Our starting design is a 77-residue minibinder that lays two helices and an acidic tail against an arthropod protein, mitochondrial glutaredoxin-related protein 5.

The target: MAFSLAGRLGLATTTALLRSPAAATAAAAAASSPLRLLCTASIADKISKLVKEDKVVVFMKGVPENPRCGFSNAVVQVLRMHGVDYSAHNVLEDEALRQGIKDFSNWPTIPQVYIDGQFVGGCDILLQMHQNGELVDELAKVGIKSLLVDAASSAEGSTNEKQEKR

The starting binder: DDDDDEDDPEAEIEAMMKIIKILRKELKKPDISRELKRQFREMMANFKNFLRALAKASGLGDELDEFLAEFEEMEDE

This is the structural model for those sequences.
């Protein structure tokens, strides 16, 4: 009758999850003094990894639950309407990130939106892409189906012919 | 000093008003699912509260309050 222990094997799985992130981070920090290299030149490398960590990545002022400026709030609302799961990074809590992301994109303002690791633009461009339907297309390219497509694709597909062939 | 767009509150308000108009248009679509309609109403309410606070901080609150009051009259359905 060891299946209540099987529930504890799920506990062991939880322990492994808790170890993975902390152990990997600590090991990377401790070996052969890579810390000095990370401190001097790593913000661009960090950002390169951040923009690739999810299909949609946003750098904003505040967090999605509490945006700190109107432009960041507008971006959050557009992505929310489409039902997009994205990774958000609050630049107000990390000054090196705030300056680094502007240098990385060569774009002077926040928020900044990345899709599939590519800088798309800020609030104005995202809003324009939403209004002209390009945002749905870009999300589909990375495998994200917008809630607005599922809700009611109006009778707009005049060429409802499938795309000829596979 | 000029690293952000926070020194242009009229532009922020204008962008946010575009969001309100978009949400209103989506809420009026007859084929919108009930689940999305409920979600967009909640988004609208929270967004209006943020926009009001921003406009008051920027000295534009009176004109915005009139717009939002008119907008609330149009939400009765």
């Amino acid at each position: 009758m060891a299946f209540s222990l099987a529930g504890r094997l799920g506990l062991a799985t939880t322990t492994a999850l808790l170890r993975s992130p902390a152990a990997a981070t600590a090991a990377a920090a401790a070996a052969s003094s890579p810390l000095r290299l990370l401190c001097t030149a790593s913000i661009a490398d960090k950002i390169s990894k951040l923009v690739k960590e999810d299909k949609v990545v946003v750098f904003m002022k505040g967090v999605p639950e509490n945006p700190r400026c109107g432009f960041s709030n507008a971006v959050v609302q557009v992505l929310r309407m489409h039902g997009v799961d994205y990774s958000a990074h609050n630049v107000l809590e990390d000054e090196a990130l705030r300056q680094g992301i502007k240098d990385f994109s060569n774009w002077p303002t926040i928020p900044q939106v990345y899709i599939d690791g590519q800088f798309v633009g800020g609030c104005d461009i995202l809003l324009q892409m939403h209004q002209n339907g390009e945002l749905v297309d870009e999300l589909a390219k990375v495998g994200i189906k917008s809630l607005l497509v599922d809700a009611a694709s109006s009778a707009e597909g005049s060429t409802n012919e499938k795309q000829e062939k596979r | 000093d000029d690293d952000d767009d926070e020194d242009d509150p009229e532009a922020e308000i204008e962008a946010m008003m575009k969001i309100i108009k978009i949400l209103r248009k989506e809420l009026k679509k007859p084929d919108i699912s009930r689940e999305l309609k409920r979600q967009f109403r909640e988004m609208m309410a929270n967004f209006k509260n943020f926009l009001r606070a921003l406009a008051k901080a920027s000295g534009l609150g009176d004109e915005l309050d009139e717009f939002l009051a008119e907008f609330e009259e149009m939400e009765d359905e």

The binder's first helix runs from the target's G70 and F71 toward L127 and H130. Its second follows the target's N73, Q77, R80 and M81, while the tail pairs with the target's K61, R98 and K102. Every structure and outcome we discuss is computed, and none has been measured.

## Candidate 1

We begin with the binder edits M43→Q and E70→Q. In the second helix, M43 rests against the target's Q77, R80 and M81; E70, in the third, makes no lasting contact. Following these edits, the complex is predicted to be more stable, and we carry both forward.

Q43 hydrogen-bonds to the side chain and backbone of target Q77, and binder Q39 gains a bond to the backbone of target R80. This polar network probably explains the gain, although the edits are not tested separately.

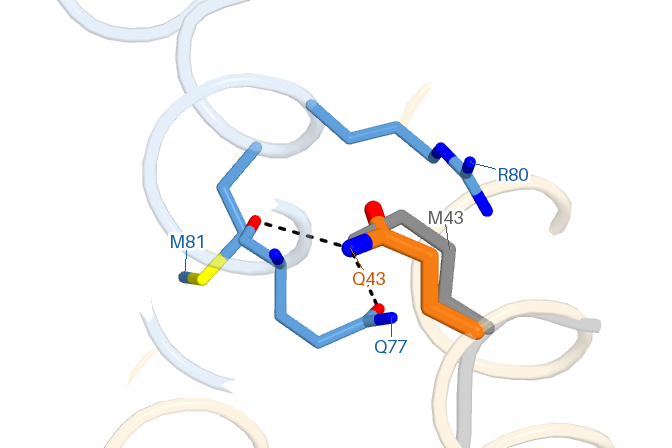
M43→Q beside target Q77, R80 and M81, with the old side chain gray, the new one orange and target residues blue. Here and below, any dashes link polar atoms that lie close in one sampled model; some don't hold up in repeat predictions, and the text doesn't count them.

## Candidate 2

Next come K18→R, where the first helix meets target L127, and Q43→N, which shortens the side chain bonded to target Q77. Compared with the best design so far, this binder shows a loss of predicted affinity.

R18 adds a salt bridge to target D124, but N43 bonds to target R80 instead of Q77, and binder Q39 loses its backbone bond. Asparagine may be too short to sustain the network.

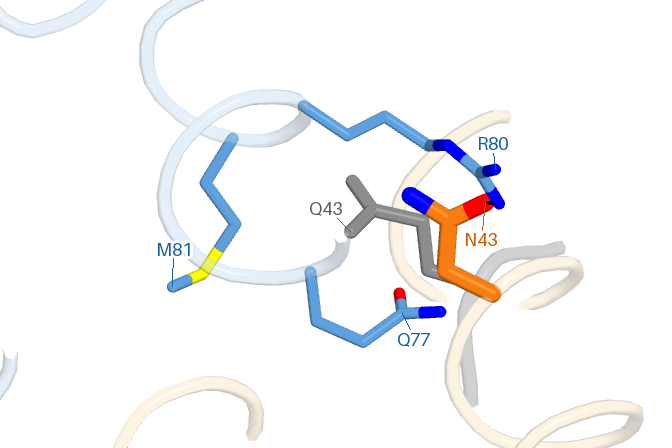
Q43→N beside target Q77, R80 and M81.

## Candidate 3

D4→W replaces a tail residue paired with target R98 and K102, and Q43→Y replaces the partner of target Q77. The prediction places this candidate below the best design so far.

W4 finds no steady partner, and Y43 leans on target R80 without glutamine's hydrogen bonds. Either loss of polar contacts could be responsible.

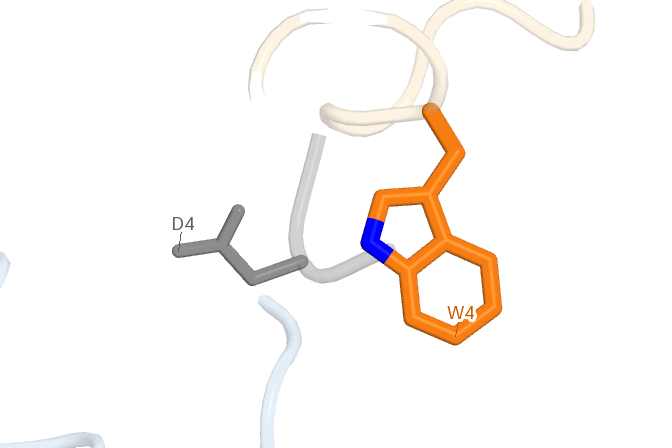
D4→W, with the old binder laid onto the new pose and no target residue near enough to draw.

## Candidate 4

In the first helix, we have E12→R and I22→E. E12 lies against target F71 and bonds to the backbone of G70; I22 touches target M81 and H130. Predicted affinity decreases relative to the best design so far.

R12 keeps only the contact with F71, while E22 hydrogen-bonds to target H130 and Q131. Those bonds may not repay the lost backbone bond, or the cost of placing a charge beside methionine.

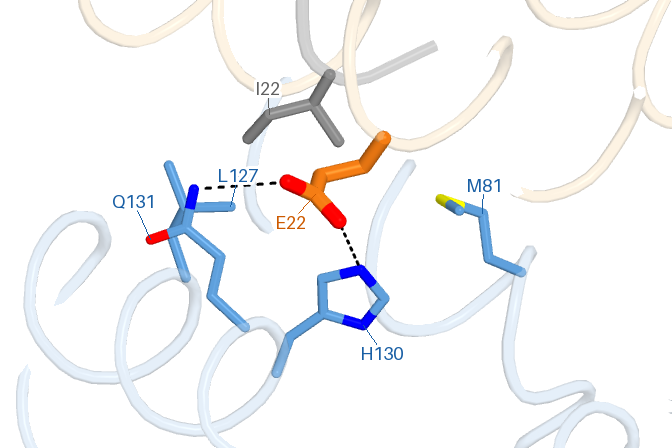
I22→E among target M81, L127, H130 and Q131.

## Candidate 5

Now consider F40→I and Q43→I. F40 sits against target M81 and L148, and Q43 against target Q77 and R80. For predicted binding, the pair is strongly detrimental.

I40 only grazes M81, and I43 touches Q77 and M81 without hydrogen bonds. Binder I19 and I22 lose contacts too, suggesting that the disturbance spreads to the first helix.

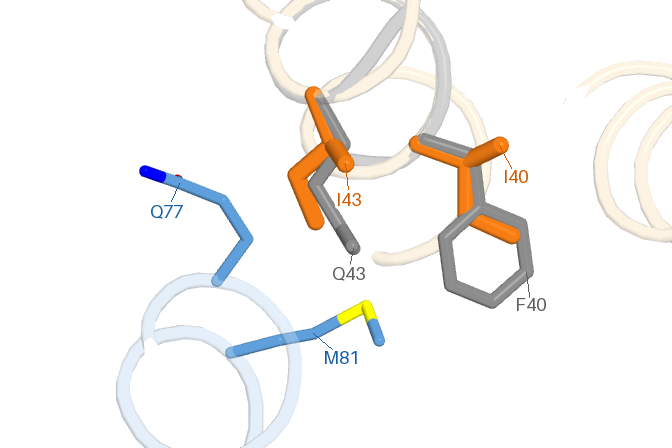
Q43→I and F40→I near target Q77 and M81, with the old binder laid onto the new pose.

## Candidate 6

E12→K reverses the charge beside target G70 and F71, and L36→E puts an acid where the second helix touches target L147. Together they greatly weaken modelled binding.

The binder cannot be placed reliably, so we have no new contacts to read. Losing glutamate's backbone bond and charging a hydrophobic contact are both plausible causes.

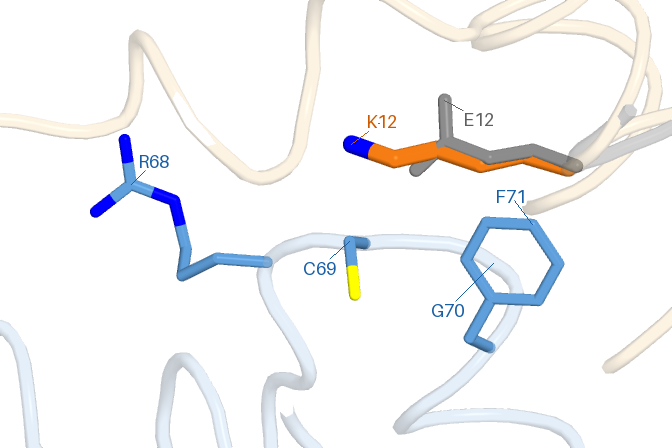
E12→K laid onto the earlier design's pose, near target R68, C69, G70 and F71.

## Candidate 7

F40→Q and F50→M each replace an aromatic ring. F40 covers target M81 and L148, while F50 lies along target P67, C69, G70 and N73. With these edits, the complex is expected to be far less stable.

No trustworthy pose emerges. The rings may brace the second helix at separate points, a job that flexible side chains could do poorly.

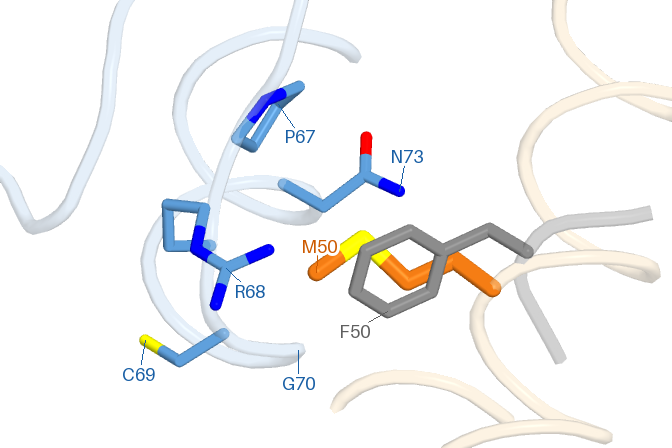
F50→M beside target P67, R68, C69, G70 and N73.

## Candidate 8

D4→Y removes the charge facing target R98 and K102, and I22→L reshapes the side chain against target M81 and H130. Compared with the best design so far, predicted affinity is essentially unchanged, and neither edit is kept.

Y4 settles on target F71 and T109, and L22 on target H130 and Q131. The new contacts may roughly replace the old.

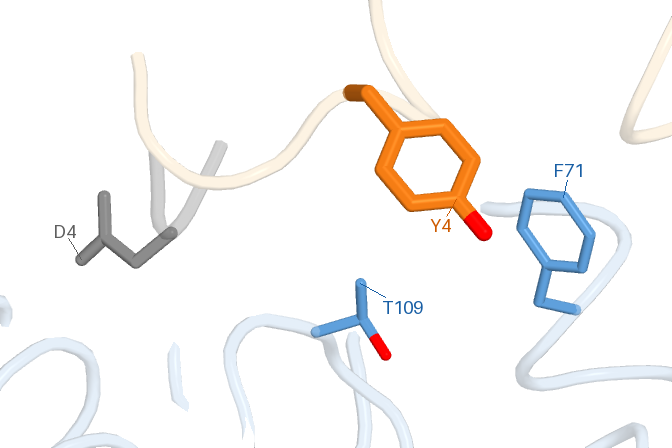
D4→Y near target F71 and T109, with the old binder laid onto the new pose.

## Candidate 9

Here the edits are I19→K and F47→Y. I19 nestles among target A74, Q77 and L127, and F47 touches target N73 and Q77. The calculation puts this candidate far below the best design so far.

Its position on the target is uncertain. Burying lysine's charge at a largely nonpolar site is a likely penalty, though we cannot rule out tyrosine's added hydroxyl.

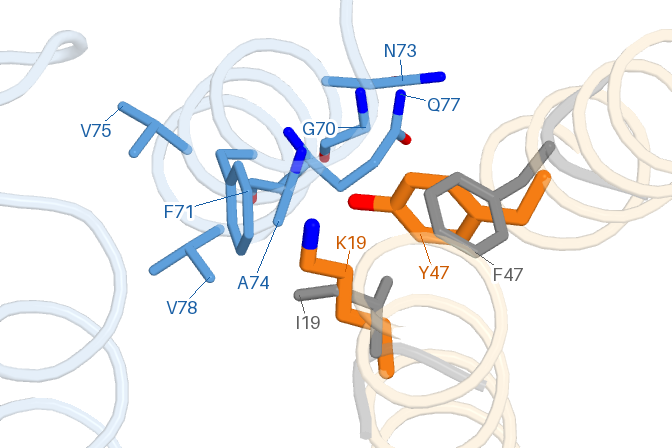
I19→K and F47→Y laid onto the earlier design's pose, near target residues including N73, A74 and Q77.

## Candidate 10

D3→F changes a tail residue that now has no steady partner, and F47→V shrinks the side chain against target N73 and Q77. For predicted binding, this is beneficial, and both edits join the best design so far.

F3 makes no lasting contact, and V47 touches only Q77. Binder M16 now reaches target N73, while binder D4 loses its salt bridge to target R98. Valine may let the helices sit more comfortably, but the contacts do not clearly explain the gain.

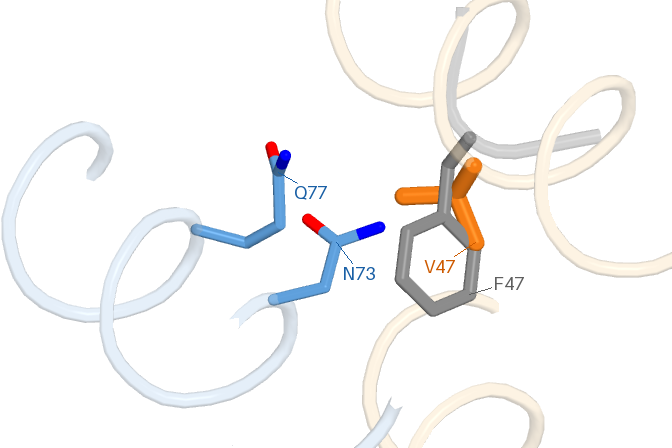
F47→V beside target N73 and Q77.

## Candidate 11

Q43→D and V47→F alter two neighbors of target Q77, the latter restoring the original ring. In the model, they weaken binding.

D43 forms a salt bridge with target R80 but gives up the bonds to Q77, and F47 touches target N73, A74 and Q77. A charge pair may be a poor substitute for glutamine's bonds, and the returning ring may also contribute.

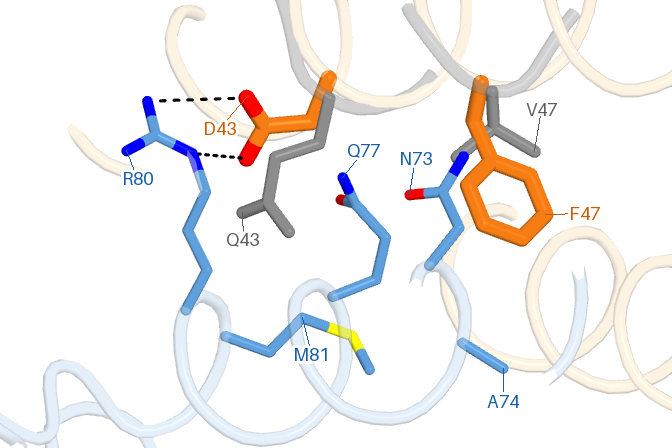
Q43→D and V47→F among target N73, A74, Q77, R80 and M81.

## Candidate 12

A15→I enlarges a first-helix residue touching target F71, and F50→H puts a polar ring by target C69, G70 and N73. The resulting complex is predicted to be about equally stable, so we keep neither.

I15 extends to target A74, C123 and L127. H50 hydrogen-bonds to target N73, and binder N46 to target Q77, but binder M16 loses N73. The gains and losses may cancel.

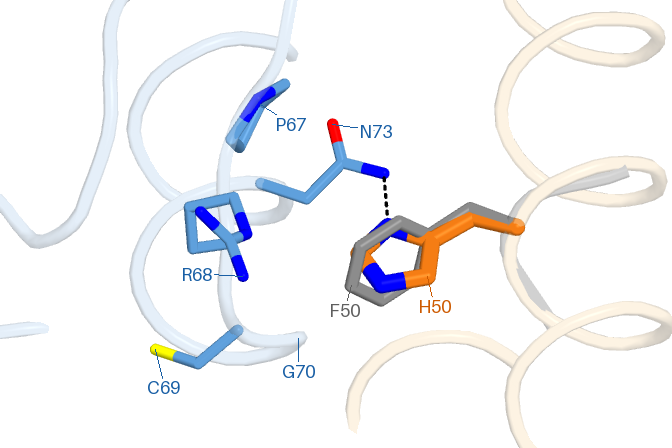
F50→H beside target P67, R68, C69, G70 and N73.

## Candidate 13

D2→L replaces the tail's salt-bridge partner for target K102, and Q39→F replaces the residue bonded to the backbone of target R80. The binder shows no real change in computed affinity, and the best design so far stands.

L2 has no steady contact, F39 rests on R80, and binder I19 reaches target M81. Added packing perhaps offsets the lost polar contacts.

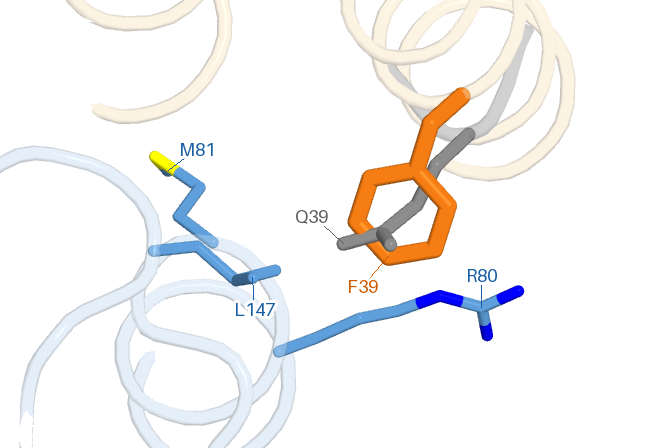
Q39→F near target R80, M81 and L147.

## Candidate 14

D31→M changes a loop residue with no lasting target contact, while Q43→F changes the hydrogen-bonding partner of target Q77. The prediction ranks this pair far below the best design so far.

There is no dependable pose to inspect. Position 43 is the likelier cause, since every candidate that gives up this glutamine has fallen behind.

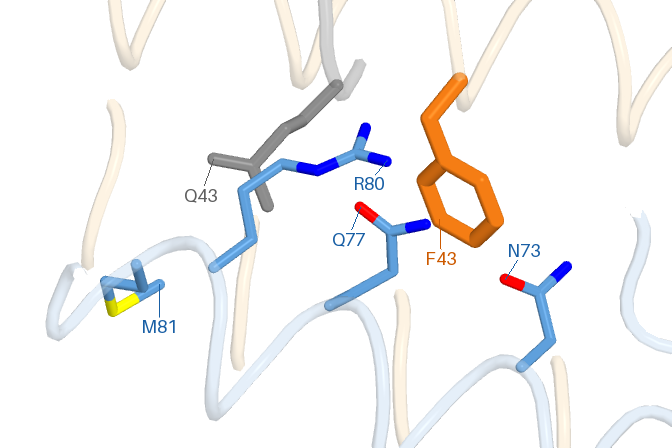
Q43→F beside target N73, Q77, R80 and M81.

## Candidate 15

D31→K reverses the charge of that same loop residue, and L36→A trims the side chain touching target L147. Expected affinity roughly matches the best design so far, which we retain.

Both new residues merely brush target A151. Leucine's contact therefore seems dispensable, suggesting that candidate 6 suffers from its new charges or the loss of binder E12.

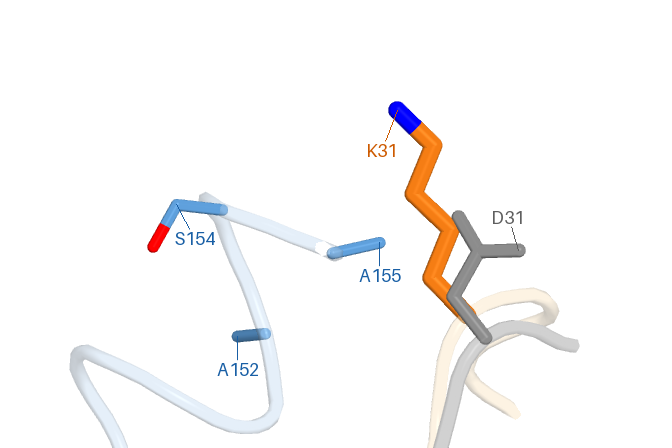
D31→K near target A152, S154 and A155.

## Candidate 16

Take E12→Y with K18→R. E12 lies along target C69, G70 and F71, bonded to the G70 backbone, and K18 just grazes target L127. For binding, these edits are predicted to be detrimental.

Y12 keeps the same neighbors but loses the hydrogen bond, while R18 touches L127 and again pairs with target D124. The missing backbone bond is a likely cause, consistent with the other replacements of E12.

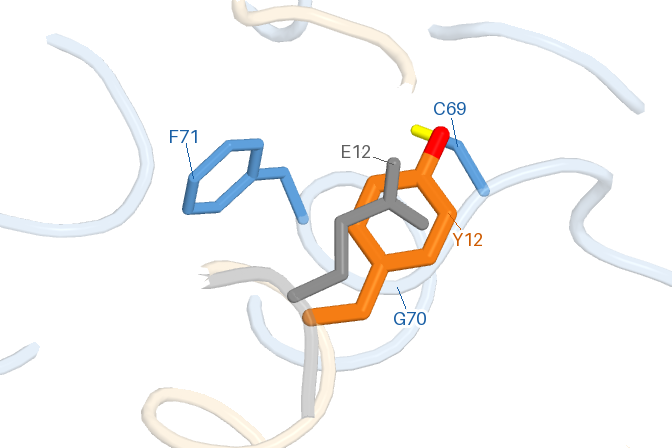
E12→Y beside target C69, G70 and F71.

## What the target wants

The overall best is candidate 10, which carries D3→F, M43→Q, F47→V and E70→Q. It is predicted to bind far better than the starting design, with a confidently modelled interface.

Its sequence: DDFDDEDDPEAEIEAMMKIIKILRKELKKPDISRELKRQFREQMANVKNFLRALAKASGLGDELDEFLAQFEEMEDE

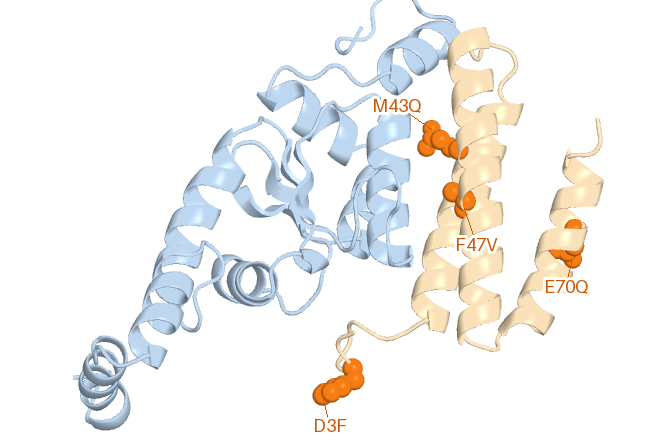
The whole final complex, with the target pale blue, the binder pale orange and side chains that differ from the start as orange spheres.

Because the edits come in pairs, our lessons about single positions are inferences. The predictions favor side chains that hydrogen-bond to the target's backbone: glutamine at binder position 43, facing Q77, and glutamate at 12, facing G70.

Around these, they favor hydrophobic contacts: binder I19 against target A74 and L127, F40 against target M81 and L148, and isoleucine or leucine at 22 by target H130. Small valine appears to suit position 47, and a ring, phenylalanine or possibly histidine, suits 50. The acidic tail faces basic target residues but tolerates some substitution, as do binder positions 15, 31, 36 and 39.

The predictions argue against replacing binder Q43 or E12, shrinking F40, or putting charges at 19, 22 or 36. They also counsel against trading those hydrogen bonds for a new salt bridge to target D124 or R80, since every candidate making that trade is predicted to bind less well.